Q: The target is a barstar family protein from Vibrio: MRIDLIMIENENQLHELMANCFGFPDFYGKNWDAFWDCLCDPGLRNSDLPQVIEFVGSSHLKSTLPESFESLKGCFDGLSREFPNIGTRVDWN

The starting binder is a nanobody: QLQLVESGGGLVQAGGSMRLSCAASRNVNILSMGWHRQAPGKQRELVAKINDESITYADSVKGRFTISRDNTKNTVYLQMNSLKVEDTAVYYCAALTSSTYLTYWGQGTQVTVSS

Here is the predicted structure of the unmutated complex.
Amino acid sequence: MRIDLIMIENENQLHELMANCFGFPDFYGKNWDAFWDCLCDPGLRNSDLPQVIEFVGSSHLKSTLPESFESLKGCFDGLSREFPNIGTRVDWN
Amino acid sequence: QLQLVESGGGLVQAGGSMRLSCAASRNVNILSMGWHRQAPGKQRELVAKINDESITYADSVKGRFTISRDNTKNTVYLQMNSLKVEDTAVYYCAALTSSTYLTYWGQGTQVTVSS
Repeated sequence: MRIDLIMIENENQLHELMANCFGFPDFYGKNWDAFWDCLCDPGLRNSDLPQVIEFVGSSHLKSTLPESFESLKGCFDGLSREFPNIGTRVDWN
Repeated sequence: QLQLVESGGGLVQAGGSMRLSCAASRNVNILSMGWHRQAPGKQRELVAKINDESITYADSVKGRFTISRDNTKNTVYLQMNSLKVEDTAVYYCAALTSSTYLTYWGQGTQVTVSS
């Protein structure tokens, strides 16, 4: 799955994009604790996580929304560490 | 599915001008539109972006390129003046919509600046 970040301008848009890409529920709280819960619980997602996620435009996001970038990356790093059986690889391009 | 239709590319001499156009295939709520370019062996880079609040230019094109959008917000233009050989690239239109927050890309148009 290729997720393009290059046009994202604020954290609300980032959360909306994540919810659309990963099939988060309508009650998604649009915060990083909610993101983590939805990421780790298949019952909270309408979609399975793909084997590979490619984030494109990561340097743009890191430059414009550095705290949002670190939170997003931290959630996927934590997923890899805490749930290695999911086997999702994330590329930051 | 939203499609972006690009027009205008081609060959131009250094110091010349060229105008690119990009139209969305249907009337949707477009938050922002812009132009990106990719030269051979390089990564795709922002050229110019427009939304309701602001216009953003890459430093390399400031003062030479102008982005504008029509009243419907479905069509974006890039006026390129004082073109340089280093402006040679494939130029891609991009749009962000409020319905999905997905980025939509055009097919790209070649711009070649000859010395």

A: Every structure and binding outcome here is a computed prediction, and nothing has been measured.

Q: Numbering sequentially along each chain, how does the nanobody's T103H variant bind compared with the starting sequence?

A: It is predicted to bind far more weakly. T103, in CDR3, rests against target D4 and M7, and with histidine there the nanobody has no reliable placement. The ring may be too bulky for that spot. The start remains the parent sequence, the best so far, on which the next step builds.

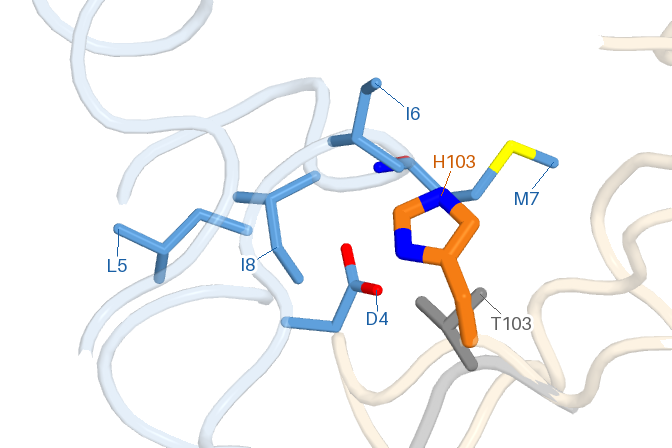
T103H overlaid on the parent pose near target D4 and M7, with the old side chain gray, the new one orange and target residues blue. In every panel, a dashed line is a polar contact in that particular model; some don't hold up in repeat predictions, and the text doesn't count them.

Q: True or false: Y101G would cost the binder some binding.

A: True, a large loss is predicted. Y101 in CDR3 lies against the target's helical residues Q13, E16 and L17. Glycine removes the whole side chain, and no convincing complex forms, plausibly because that broad contact is gone.

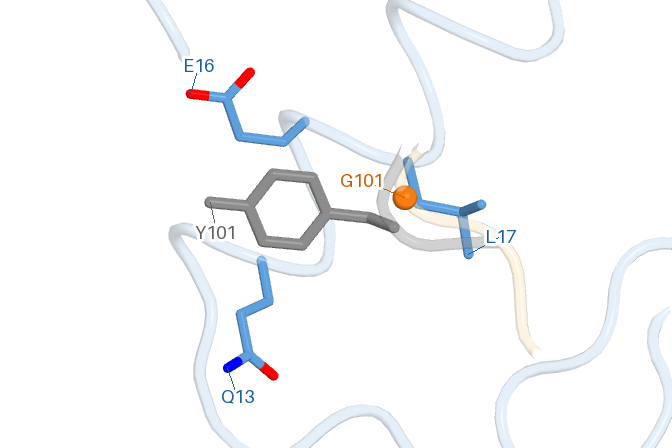
Y101G overlaid on the parent pose beside target Q13, E16 and L17.

Q: Which binds more tightly, the L102F variant or the parent sequence?

A: The variant, by prediction. Leucine at this CDR3 position only grazes target L17, N20 and C21, whereas phenylalanine settles against them. The larger, flat ring seems to reach a surface that leucine falls short of. L102F is carried forward.

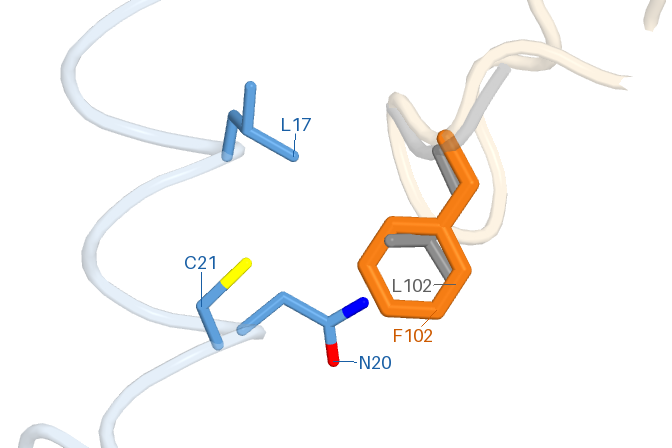
L102F beside target L17, N20 and C21.

Q: Can I order L96I/T103H without worrying about losing binding?

A: No, binding is expected to drop sharply. In the parent sequence, CDR3 residues L96 and T103 both meet target M7, and T103 also meets D4. The variant has no dependable pose. T103H is already damaging alone, so this step says little about L96I.

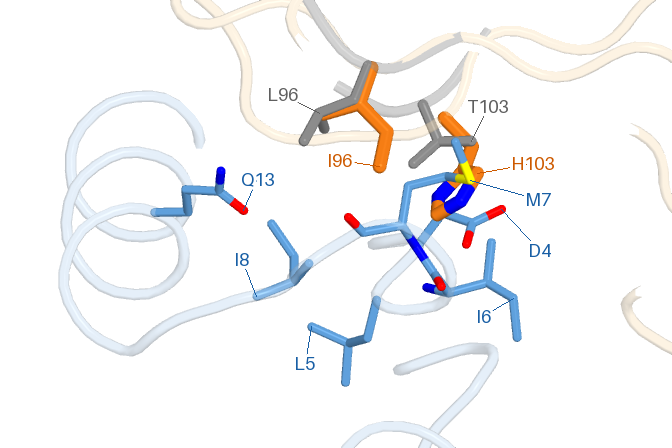
L96I/T103H overlaid on the parent pose near target D4, M7 and Q13.

Q: Is A94V better, worse or the same for binding?

A: Better in the prediction, so it joins the parent sequence. Both alanine and valine at this CDR3 position touch target M7. The partner is unchanged, but valine's extra methyl groups probably fit more snugly against the nonpolar methionine.

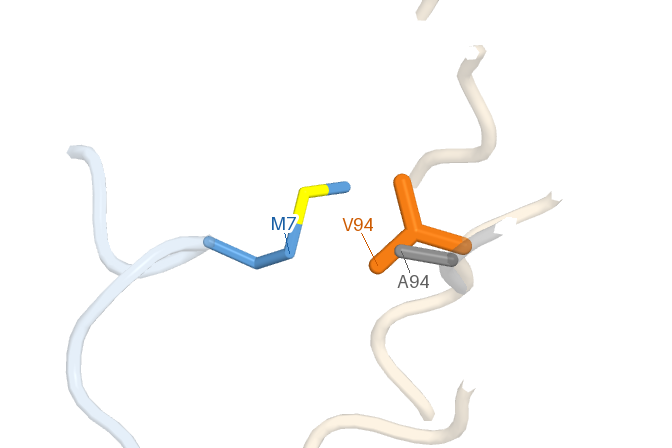
A94V next to target M7.

Q: Does S32P/T103V strengthen or weaken the complex?

A: It greatly weakens the modelled complex. S32 in CDR1 only brushes target M7, while T103 sits against D4 and M7, and after the changes the binding position is uncertain. Proline restricts the backbone, and valine replaces threonine's hydroxyl with a methyl group. Either or both could be responsible.

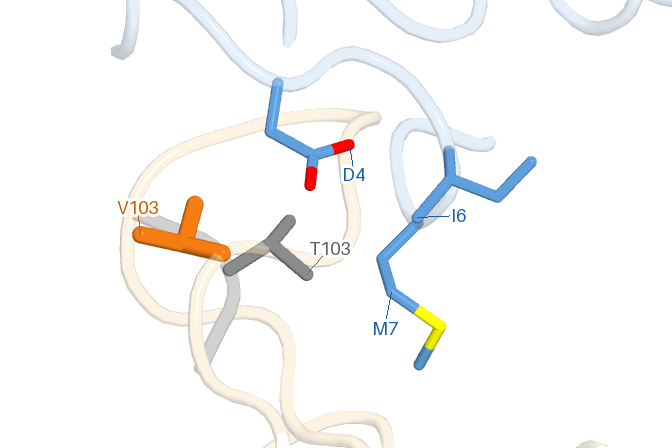
The T103V change overlaid on the parent pose near target D4, I6 and M7.

Q: Describe how S99P binds compared with the parent sequence.

A: Its predicted binding is about the same. S99 in CDR3 hardly reaches target N20, while the proline variant makes a backbone hydrogen bond to it. That bond brings no evident benefit, and the parent sequence keeps serine.

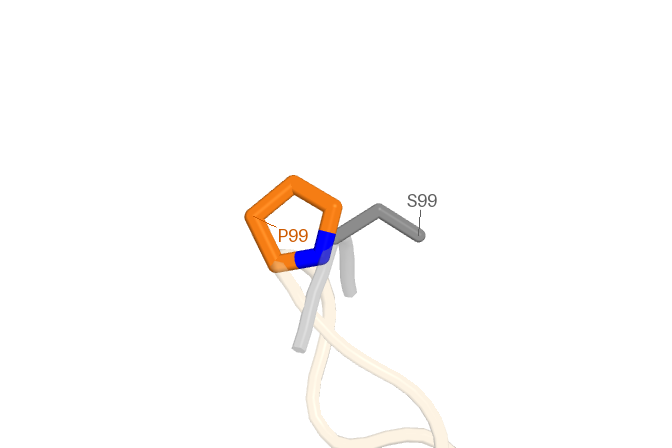
S99P, with no target residue near enough to be drawn.

Q: True or false: A95F would cost some binding.

A: True, and the computed loss is large. A95 in CDR3 lightly touches target M7, but phenylalanine holds no consistent contact with the target. The ring may instead crowd the nanobody's own structure and disturb its neighbours V94 and L96.

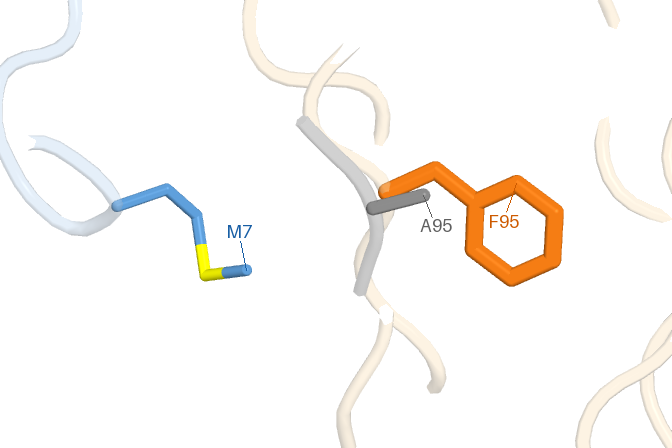
A95F with target M7.

Q: Between S32H and the parent sequence, which binds more tightly?

A: The parent sequence is predicted to. Where serine skims target M7, histidine lies against E9 and hydrogen bonds to E9 and Q13. Meanwhile, binder K49 loses its packing against target M7. The contacts don't settle why binding falls, but they show that added hydrogen bonds need not improve a design.

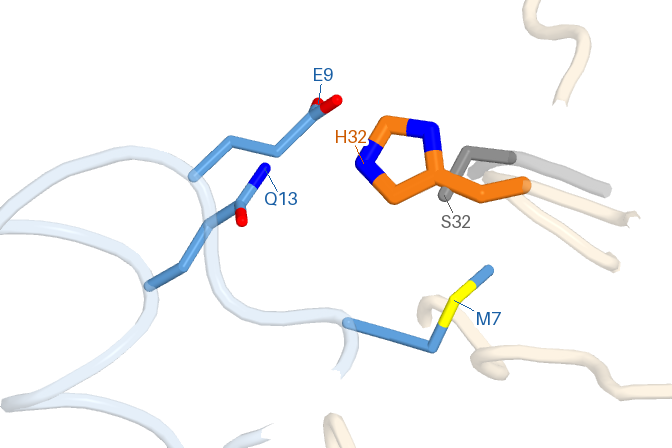
S32H among target M7, E9 and Q13.

Q: Could I order Y101S and count on keeping the binding?

A: No, expect a steep drop. The tyrosine's contacts with target Q13, E16 and L17 give way to an unsettled pose. Serine keeps a hydroxyl but lacks the ring, which suggests that tyrosine's reach and surface matter here.

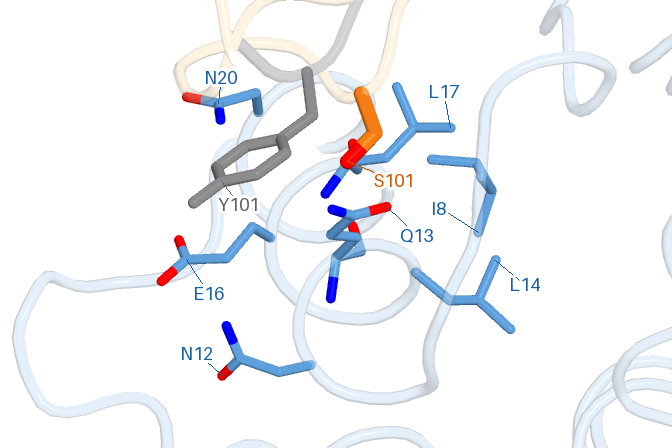
Y101S overlaid on the parent pose near target Q13, E16 and L17.

Q: Is K49N better, worse or the same as the parent sequence?

A: Far worse, according to the prediction. K49 in CDR2 forms a salt bridge with target E9 and leans on M7. Asparagine is shorter and neutral, and the variant finds no clear binding position. Losing the charge pair is a likely cause.

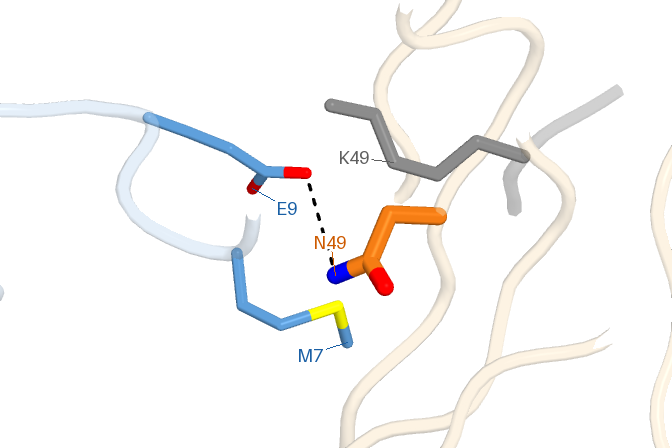
K49N beside target M7 and E9.

Q: Does S32G strengthen or weaken the complex?

A: It weakens the predicted complex. Glycine, like serine, makes only glancing contact with target M7. Elsewhere, binder H36 gains packing against target I6, while binder K49 loses it against M7. These shifts give no clear explanation, though glycine may leave CDR1 too flexible.

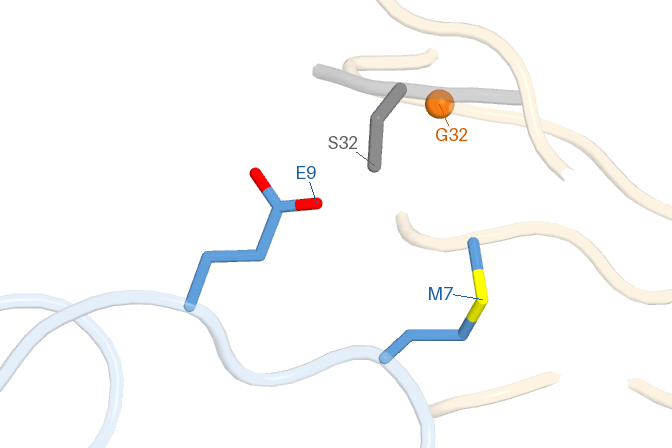
S32G near target M7 and E9.

Q: How does L96H bind relative to the parent sequence?

A: Much more weakly, as modelled. Leucine makes a hydrophobic contact with target M7, and with histidine no trustworthy pose emerges. A polar, rigid ring probably suits the methionine less well than an aliphatic side chain does.

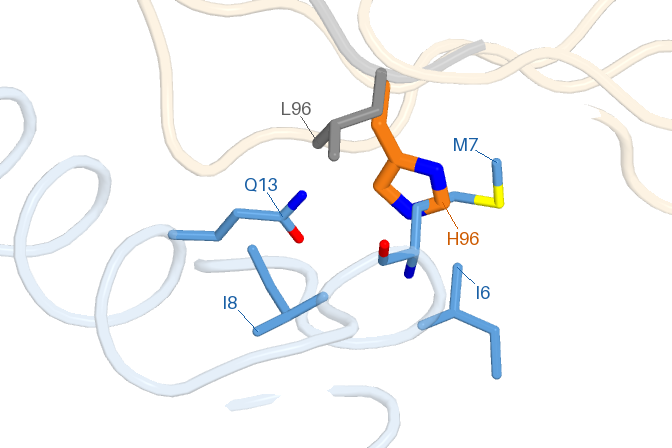
L96H overlaid on the parent pose near target M7, I8 and Q13.

Q: True or false: S32V/S99D would give up some binding.

A: False; it is predicted to gain binding, and both changes enter the parent sequence. V32 presses against target M7 and E9, where serine only brushed M7. D99, like the serine before it, scarcely meets target N20. Binder L96 also gains contact with target I8.

The contacts point to valine's compact, nonpolar bulk, but neither change is tested alone. Binder K49 again loses its packing against target M7, so that loss by itself cannot explain the results for S32H and S32G.

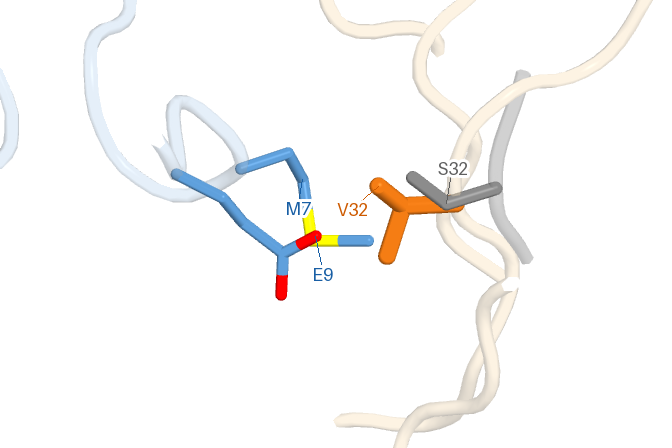
The S32V change beside target M7 and E9.

Q: Which is the tighter binder, Y101I or the parent sequence?

A: The parent sequence, by a wide predicted margin. Tyrosine covers target Q13, E16 and L17, while isoleucine leaves the nanobody without a definite placement. Hydrophobicity alone appears insufficient, perhaps because a short, branched side chain cannot span this partly polar patch.

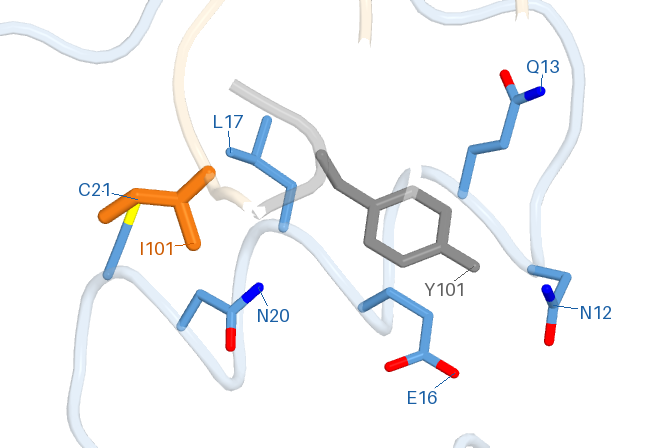
Y101I overlaid on the parent pose by target Q13, E16 and L17.

Q: Can I order Y101S/F102V without risking binding?

A: No, predicted binding falls a long way. Y101 contacts target Q13, E16 and L17, and F102 now contacts L17 and N20. With both rings removed, the complex is poorly defined. Y101S alone is already very costly, so the share due to F102V is unknown.

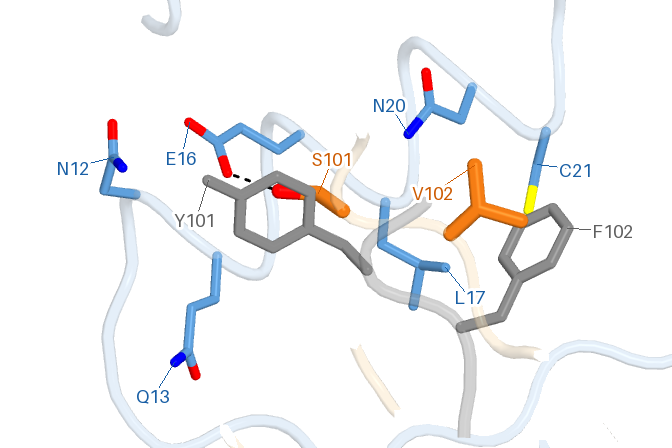
Y101S/F102V with target Q13, E16, L17 and N20.

Q: Is V32L/T103N better, worse or the same?

A: Much worse in the prediction. V32 fits against target M7 and E9, and T103 against D4 and M7, but the variant has no reliable pose. Both changes swap a compact, beta-branched side chain for a longer one, which may spoil the fit around M7. Their effects cannot be separated.

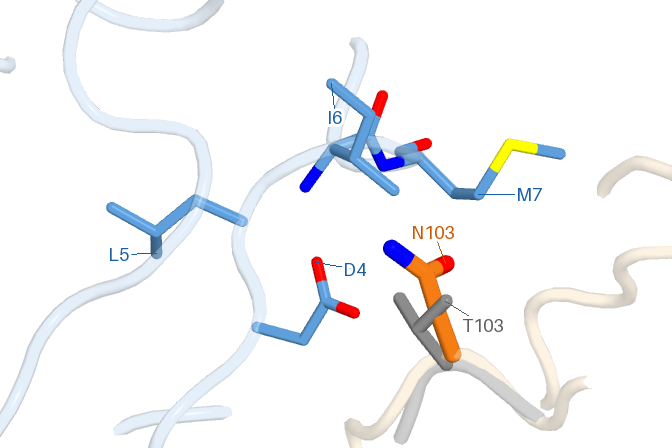
The T103N change overlaid on the parent pose near target D4 and M7.

Q: Does L31R make the complex stronger or weaker?

A: Far weaker, as computed. L31 in CDR1 rests on target Q13, and arginine leaves the binding arrangement unresolved. Although target E9 is nearby, a long, charged side chain may be hard to accommodate where leucine sits.

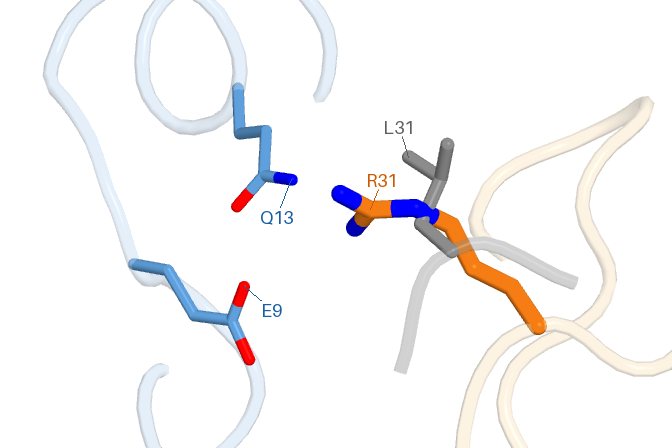
L31R near target E9 and Q13.

Q: Describe how T100D binds compared with the parent sequence.

A: It is expected to bind about equally well. This CDR3 position hydrogen bonds to target N20 through its backbone with either residue, which probably explains why the side chain matters little. The parent sequence keeps threonine.

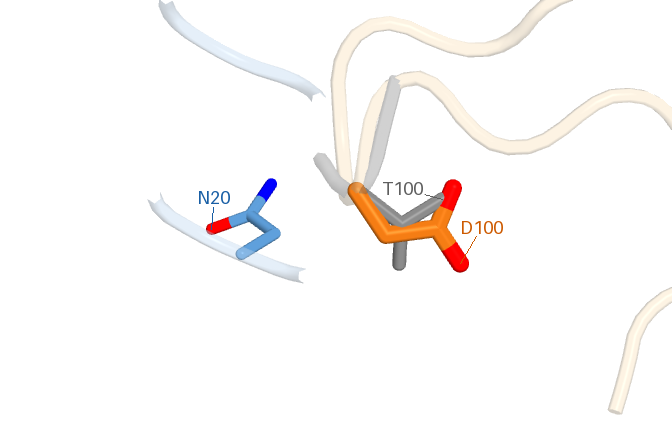
T100D beside target N20.

Q: Which design is best overall?

A: The one carrying S32V/A94V/S99D/L102F, which has a confidently modelled interface and is predicted to bind far better than the start.

Its sequence is: QLQLVESGGGLVQAGGSMRLSCAASRNVNILVMGWHRQAPGKQRELVAKINDESITYADSVKGRFTISRDNTKNTVYLQMNSLKVEDTAVYYCVALTSDTYFTYWGQGTQVTVSS

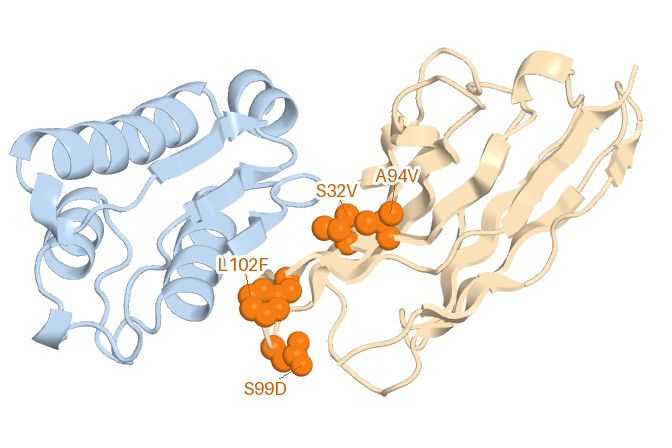
The whole final complex, with the target pale blue, the binder pale orange and side chains that differ from the start as orange spheres.

Q: What does this target want from a binder?

A: The predictions favor close, mostly nonpolar packing around target M7, supplied by binder V32, V94, L96 and T103. They also favor aromatic rings against the target's helical surface, with Y101 on Q13, E16 and L17, and F102 on L17 and N20. Target E9 takes a salt bridge from binder K49 and a hydrogen bond from N51. Binder L31 meets target Q13, while in the framework H36 touches target I6 and W105 hydrogen bonds to target D4.

Binder positions 99 and 100 tolerate the changes tried. Elsewhere in the binder, the predictions argue against removing the ring at 101, replacing lysine at 49 with a short neutral residue, putting a bulky ring at 95 or 103, or trading the leucines at 31 and 96 for charged or polar side chains. At 32, the best design has valine, while glycine and histidine both fare worse than serine.